# A nanobody interface on ribosomal protein eS19

A loop tryptophan, met by several hydrophobic side chains of the starting nanobody (VHH), marked the site studied on small ribosomal subunit protein eS19 from Thermococcus kodakarensis. All structures and outcomes described here were computed predictions, and none was measured.

Target sequence: MATVYDVPGDLLVERVAKALKEVPEIKPPEWAPFVKTGRHKERLPEQEDWWYYRVASVFRKVYIDGPVGIERLRTWYGGRKNRGHAPEHFYKAGGSIIRKALQQLEAAGFVQKVPGEGRIVTPKGQSFLDKIATELKKELEEQIPELKKY

Starting nanobody: DVQLVESGGGLVQPGGSLRLSCAASGFTFIILAMGWFRQAPGKEREFIGAIRVSSGSTYYAVSEKGRFTISRDNSKNTLYLQMNSLRPEDTAVYYCAAFVSYYNRYGNPDFDIYWGQGTLVTVSS

Predicted structure:
Amino acid sequence: MATVYDVPGDLLVERVAKALKEVPEIKPPEWAPFVKTGRHKERLPEQEDWWYYRVASVFRKVYIDGPVGIERLRTWYGGRKNRGHAPEHFYKAGGSIIRKALQQLEAAGFVQKVPGEGRIVTPKGQSFLDKIATELKKELEEQIPELKKY
Amino acid sequence: DVQLVESGGGLVQPGGSLRLSCAASGFTFIILAMGWFRQAPGKEREFIGAIRVSSGSTYYAVSEKGRFTISRDNSKNTLYLQMNSLRPEDTAVYYCAAFVSYYNRYGNPDFDIYWGQGTLVTVSS
Repeated sequence: MATVYDVPGDLLVERVAKALKEVPEIKPPEWAPFVKTGRHKERLPEQEDWWYYRVASVFRKVYIDGPVGIERLRTWYGGRKNRGHAPEHFYKAGGSIIRKALQQLEAAGFVQKVPGEGRIVTPKGQSFLDKIATELKKELEEQIPELKKY
Repeated sequence: DVQLVESGGGLVQPGGSLRLSCAASGFTFIILAMGWFRQAPGKEREFIGAIRVSSGSTYYAVSEKGRFTISRDNSKNTLYLQMNSLRPEDTAVYYCAAFVSYYNRYGNPDFDIYWGQGTLVTVSS
């Protein structure tokens, strides 16, 4: 039996994103295809899939850091302003995308709001993530037998 | 600070036309696109369409039926929404949005959305 902590985060997010496609409350916003048609479109072959990766990322972050507030998530998902040729400055994410992801996770019963504390995963959400993590770890142990010995 | 200011809302009869404007100012970011959303009472905010700043190409919501046209005046940094054949169900607060570029914590390009205050459109006899 494994948990979210027992597997690489990037691999877990990929597997969770695929699993979330079967969850009816998790669905791309209508504008999602539009935002991935820029000059870097060759890196994203399925436009709807980026939303599932974002929701999976937020889901995992709430599992690890929960209870977590919107402000901490906005800082985590921030970065640096793109000012063209001007020097780059710190950017705190605006929250709109994060809130939509949390809203869908709450509607699915995976995350809940704790007044004054932020968001935490529910028992349903924990089981969903830990099941996927257990399957992923089993697959990794078959590919890298050394993981079983230690 | 960044600002998006919508104008042109008001009361219009069914079948009428209305043109909304949105002026953008104070942006120190690269703006990738600008767009329109609306929110009817008791409903979630709904995407109408967007226009790319660099190319002028437009993208409309699947549900949009061709009654609305998005355009942009580059010289004035102003976004427009032309609404024709208005119906009572078009009654909503209309929001201007700017899709801005930033680099996430891993150095990869990402985007965010800035919102205006909204302008009310009422379609009623």

Numbering ran sequentially along each chain rather than by an antibody scheme. The target's tryptophan, Trp31, lay against binder Phe37, Phe47, Phe99, Phe111 and Ile113. Nearby, the binder's CDR2 loop covered target Phe34, while CDR1 and CDR3 met the target stretch from Trp76 to Gly94. Each design was built on, and compared with, the best one so far, called the template.

## CDR3 and target Arg54

The first design combined D110N and F111Y. Binder Asp110 had formed a salt bridge with target Arg54, and binder Phe111 had rested against target Trp31, Val35, Trp50 and Ile97. Versus the template, the variant was predicted to be about as good a binder, and it was not retained. In a shifted pose, Asn110 hydrogen-bonded to target Arg54, and Tyr111 met target Pro45 and Trp50. A neutral amide could apparently stand in for the carboxylate in this setting.

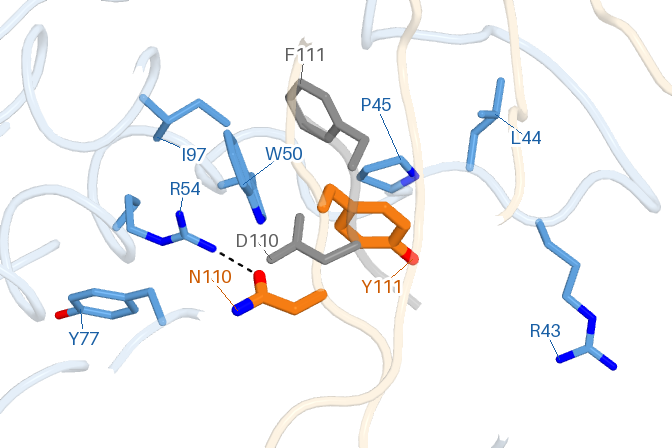
Binder substitutions F111Y and D110N, with old side chains gray, new ones orange, and target residues including Pro45, Trp50 and Arg54 blue. Only one of the repeated predictions is pictured each time, with dashes for its possible hydrogen bonds; the text follows the consensus of the predictions, so the two can differ.

D110N was next paired with N104G. Binder Asn104 had only grazed target Gly78 and Gly79, while binder Asp110 held the salt bridge. The prediction for this pair amounted to a setback. Asn110 hydrogen-bonded to target Arg54 and the target Tyr77 backbone, Gly104 stayed marginal, and binder Tyr102 lost contact with target Tyr91. Glycine may have made CDR3 too flexible, although its effect was not isolated.

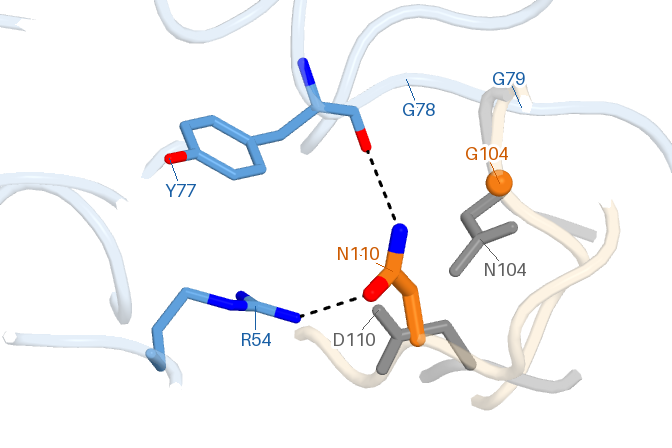
D110N and N104G with target Arg54, Tyr77, Gly78 and Gly79.

## The hydrophobic patch at target Trp31 and Phe34

A50L, P109Q and Y114L were introduced together. Binder Ala50 in CDR2 had touched target Phe34; in CDR3, Pro109 had no steady partner and Tyr114 had brushed target Tyr91. Predicted engagement of the target intensified, and this design became the template. Leu50 remained on target Phe34, Gln109 and Leu114 made only glancing contacts, and binder Asp1 gained a salt bridge to target Lys81. Leucine plausibly covered the aromatic ring more fully than alanine, but the gain belonged to the three substitutions jointly.

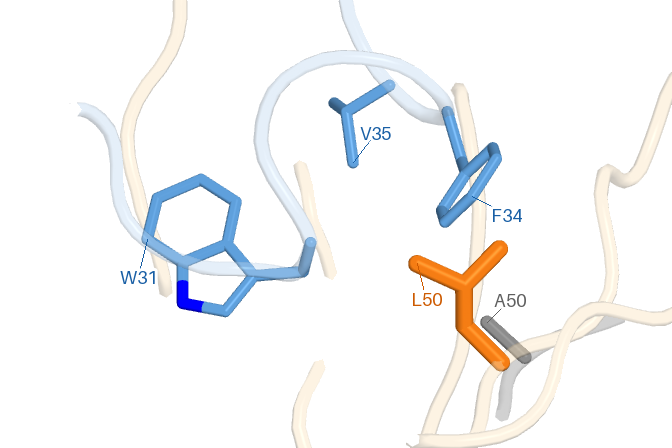
A50L with target Trp31, Phe34 and Val35.

Y59E and F99Y altered two binder aromatics: Tyr59 of CDR2 had lain on target Phe34, and Phe99 of CDR3 on target Trp31 and Val35. Against the target, the pair made for a far worse predicted binder. The nanobody adopted a different pose, with Glu59 scarcely reaching target Pro33 and Tyr99 lying on target Phe34 and Val35. Adding a charge and a hydroxyl to a nonpolar patch probably carried a desolvation cost.

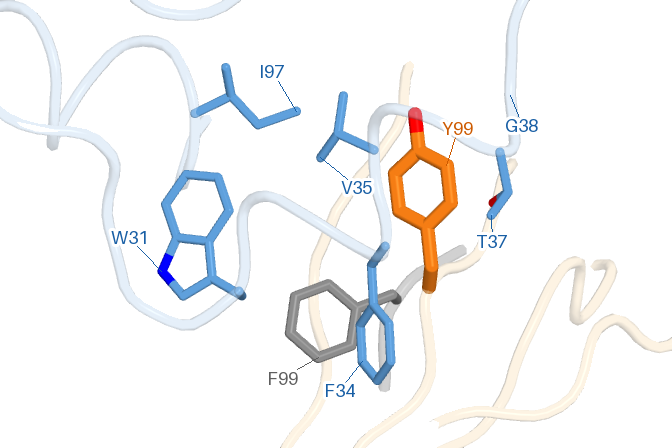
F99Y with target residues including Trp31, Phe34 and Val35.

## The target stretch from Trp76 to Tyr91

Another design carried F29E, R105W and D110W. Binder Phe29 in CDR1 had contacted target Lys81 and Tyr91, binder Arg105 had lain along target Trp76 and hydrogen-bonded to its backbone, and binder Asp110 had paired with target Arg54. The combination was computed to be unfavorable. The pose moved, placing Trp105 on target Lys81 and Arg83 and Trp110 on target Arg54 and Tyr77, while Glu29 hardly met target Tyr91. The added rings apparently did not repay the lost salt bridge and CDR1 packing.

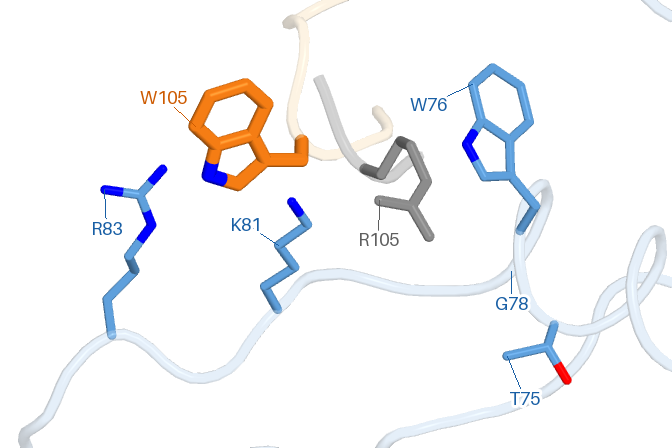
R105W with target residues including Trp76, Lys81 and Arg83.

L50I and R105F changed the binder's leucine on target Phe34 and its arginine on target Trp76. The variant was expected to keep roughly the affinity of the template, which stayed in place. Ile50 still met target Phe34, and Phe105 settled against target Gly78, Gly79 and Phe90. Either branched aliphatic residue seemed adequate at binder position 50, and new packing may have offset the arginine's lost hydrogen bond.

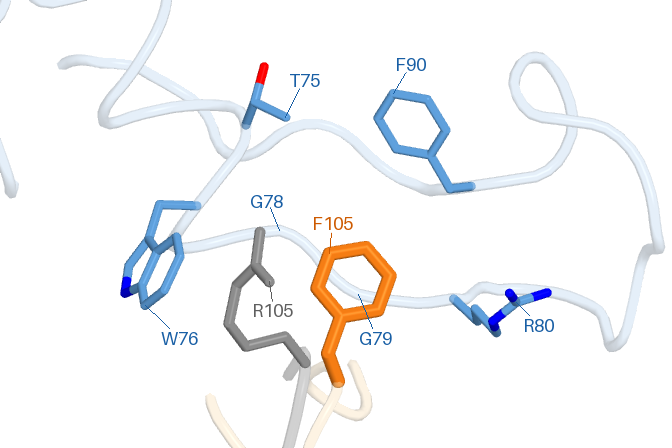
R105F with target residues including Trp76, Gly78, Gly79 and Phe90.

## The target loop at Thr37 and the surface near Tyr91

F29A shortened the binder side chain that had met target Lys81 and Tyr91, and F111Y added a hydroxyl to the ring on target Trp31, Val35 and Trp50. Versus the template, this variant was modelled as the weaker binder. Tyr111 gained hydrogen bonds to the backbone of target Lys36 and Thr37, but Ala29 only skimmed the surface, and the salt bridges to target Lys81 and Lys100 disappeared. Because an earlier design had tolerated F111Y, lost bulk at binder position 29 was the likelier cause.

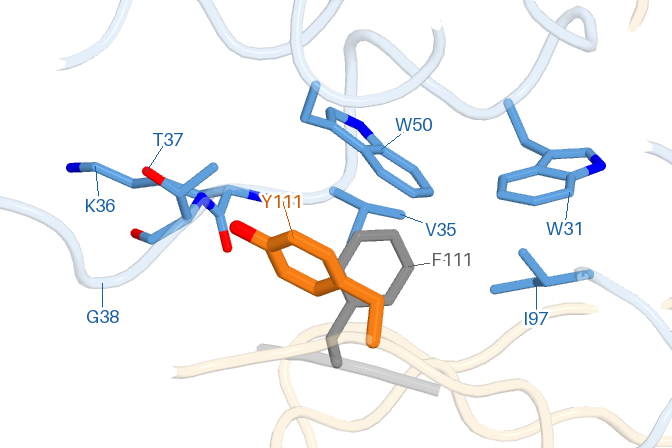
F111Y with target residues including Val35, Lys36, Thr37 and Trp50.

R52N and the reversion L114Y affected light contacts, those of binder Arg52 with target Phe34 and Thr37 and of binder Leu114 with target Tyr91. In sum, the predicted result was a setback. Asn52 grazed target Phe34 and Tyr114 grazed target Lys92, which explained little. The cost may have been indirect, since the salt bridges to target Lys81 and Lys100 were lost and binder Tyr102 left target Tyr91.

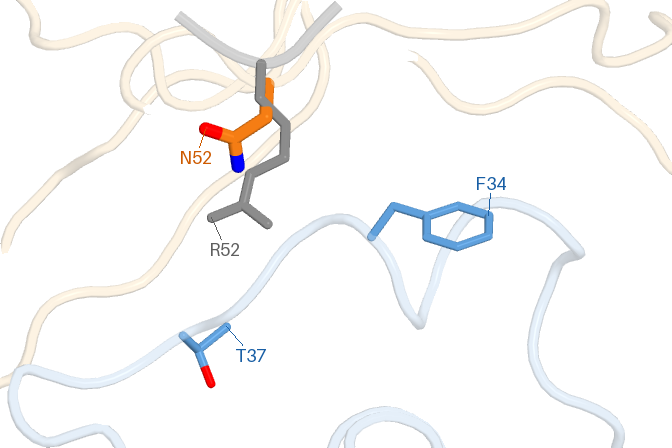
R52N with target Phe34 and Thr37.

Y102V and F111I made two CDR3 aromatics aliphatic. Binder Tyr102 had hydrogen-bonded to the target Tyr77 backbone and covered target Gly78, Gly79 and Tyr91, while binder Phe111 had met target Trp31, Val35 and Trp50. Modelled engagement persisted essentially unchanged, and the template was kept. Val102 retained target Tyr91, and Ile111 contacted target Val35, Thr37 and Trp50, with a backbone hydrogen bond to target Arg54. Nonpolar contact without a ring thus seemed sufficient at both positions.

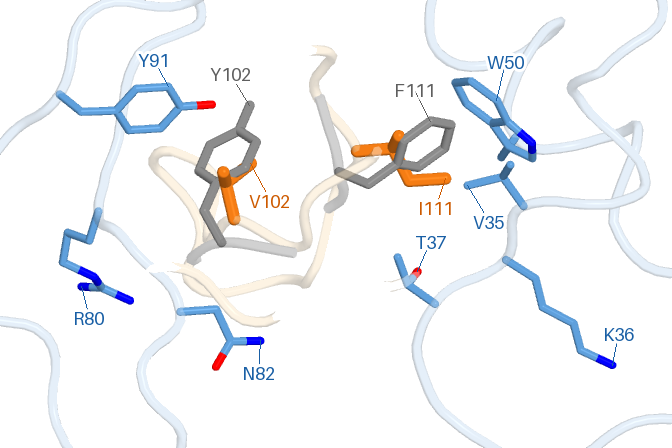
F111I and Y102V with target residues including Val35, Thr37, Trp50 and Tyr91.

## Target Phe34, Val35 and their neighbors

L50A, F99L and N104D came as a set. Binder Leu50 had covered target Phe34, binder Phe99 had met target Trp31 and Val35, and binder Asn104 had brushed target Gly78 and Gly79. Together they made for a far worse binder in the prediction. In a displaced pose, Ala50 still touched target Phe34, Leu99 traded target Trp31 for Phe34, and Asp104 met target Tyr77 and made a backbone hydrogen bond to target Tyr91. The smaller side chains may have underfilled the hydrophobic patch, though the new charge could also have contributed.

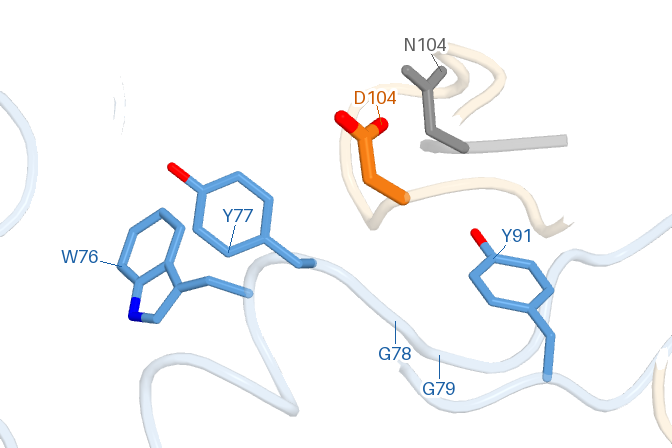
N104D with target residues including Tyr77, Gly78, Gly79 and Tyr91.

L32V and Y59M replaced binder Leu32, a CDR1 residue lightly touching target Val35 and Thr37, and binder Tyr59 on target Phe34. The pair had no appreciable computed effect and was not carried forward. Val32 had no steady partner, whereas Met59 stayed on target Phe34. Methionine presumably supplied the nonpolar surface that glutamate had not.

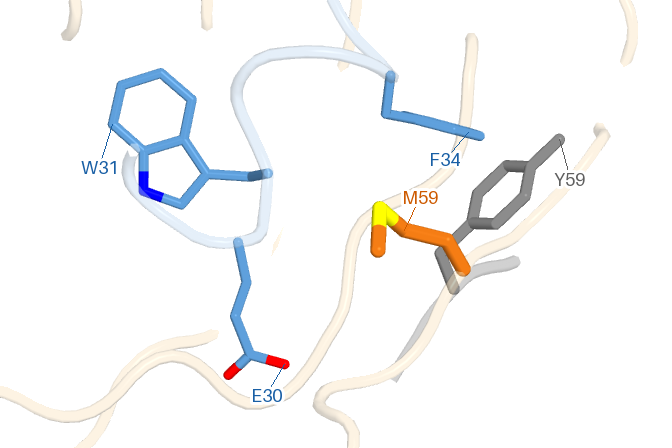
Y59M with target Glu30, Trp31 and Phe34.

F99Y was then combined with D110E, altering the binder's ring on target Trp31 and Val35 and lengthening its acidic partner for target Arg54. The variant was predicted to lose a great deal of affinity. It could not be placed reliably on the target, so no contacts explained the result. The recurrence of F99Y in a large loss suggested that its hydroxyl was poorly accommodated, without clearing D110E.

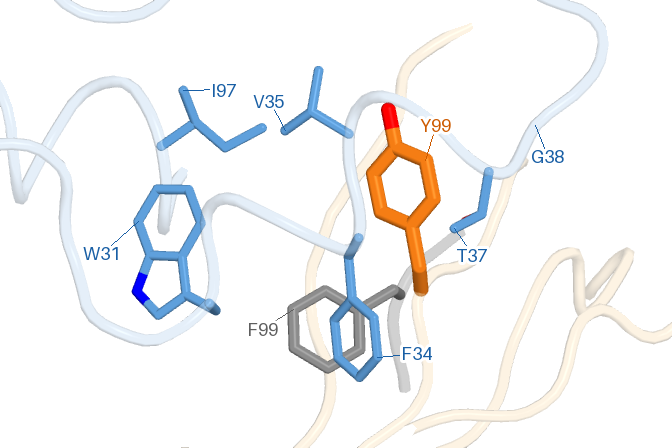
F99Y with target residues including Trp31, Val35 and Ile97.

F29E and F99L replaced two binder phenylalanines, the first on target Lys81 and Tyr91 and the second on target Trp31 and Val35. Versus the template, this was predicted to be much the weaker binder. As the pose shifted, Glu29 made no lasting contact, Leu99 moved to target Phe34, Gly38 and Arg39, and binder Phe47 left target Glu30 and Trp31. The phenylalanine at binder position 99 may therefore have helped set the nanobody's overall position.

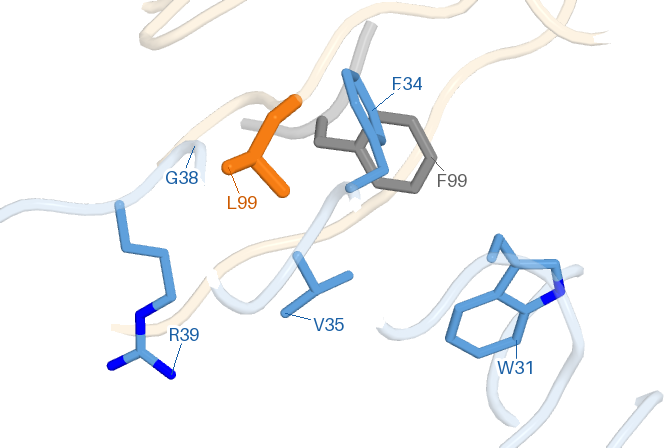
F99L with target Trp31, Phe34, Val35, Gly38 and Arg39.

## The edges near target Thr37 and Lys81

S55D accompanied the reversion Q109P. Binder Ser55 in CDR2 had lacked a steady contact, and binder Gln109 had just reached target Arg39. The prediction amounted to a slight improvement, and the design became the template. Asp55 also had no steady partner, but Pro109 and binder Phe111 now lay against target Thr37, and binder Tyr59 hydrogen-bonded to target Glu30. Proline may have steadied CDR3, although the starting design had contained it without this contact.

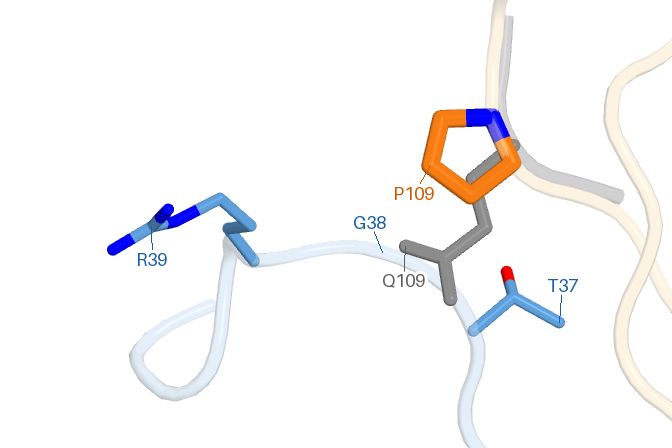
Q109P with target Thr37, Gly38 and Arg39.

F29L and I30S changed adjacent CDR1 residues. Binder Phe29 had rested on target Lys81 and Tyr91, and binder Ile30 had touched target Asn82 and shared a backbone hydrogen bond with it. Predicted engagement intensified slightly, and both substitutions were kept. Leu29 preserved the phenylalanine's contacts, Ser30 had no steady partner, and binder Tyr103 gained target Arg83, while binder Tyr59 lost target Glu30. Leucine apparently offered enough nonpolar bulk, but the contacts did not clearly explain the gain.

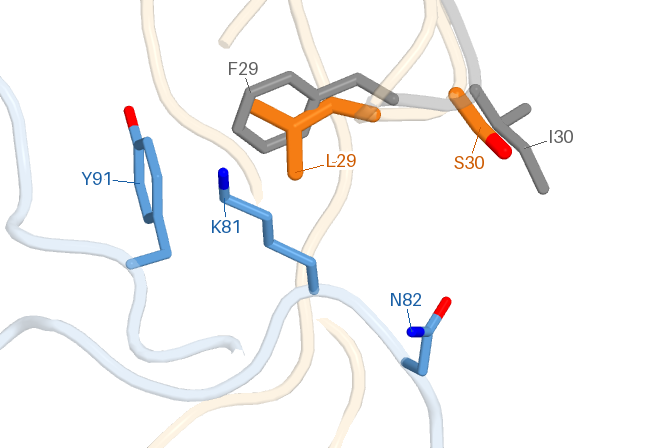
F29L and I30S with target Lys81, Asn82 and Tyr91.

## The whole interface

This last design was the best overall and was predicted to bind far better than the starting nanobody, with a confidently modelled interface. It differed from the start by F29L, I30S, A50L, S55D and Y114L.

Final nanobody: DVQLVESGGGLVQPGGSLRLSCAASGFTLSILAMGWFRQAPGKEREFIGLIRVSDGSTYYAVSEKGRFTISRDNSKNTLYLQMNSLRPEDTAVYYCAAFVSYYNRYGNPDFDILWGQGTLVTVSS

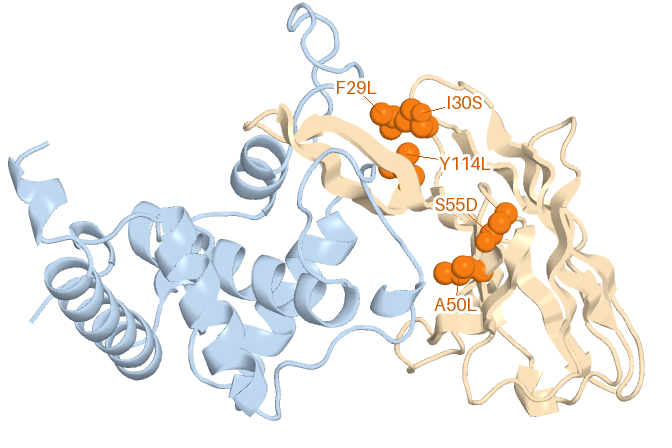
The final complex, with the target pale blue, the binder pale orange and side chains that differ from the start as orange spheres.

The predictions favored a nonpolar cover over target Trp31, Phe34 and Val35. On the binder, this meant phenylalanine at position 99, leucine or isoleucine at 50, tyrosine or methionine at 59, and a sizeable hydrophobic residue at 111, alongside the unvaried Phe37, Phe47 and Ile113. They also favored leucine or phenylalanine at binder position 29, against target Lys81 and Tyr91, and both binder Leu114 and Asp110 were retained, the latter opposite target Arg54. CDR3 hydrogen bonds to the target backbone completed the interface, although binder positions 102 and 105 accepted valine and phenylalanine, respectively.

The clearest change to avoid was replacing binder Phe99, since every design with tyrosine or leucine there fared far worse. Designs with alanine or glutamate at binder position 29, glutamate at 59, glycine or aspartate at 104, or tryptophan or glutamate at 110 were also disfavored. Because no substitution was made alone, these preferences remained inferences from combinations.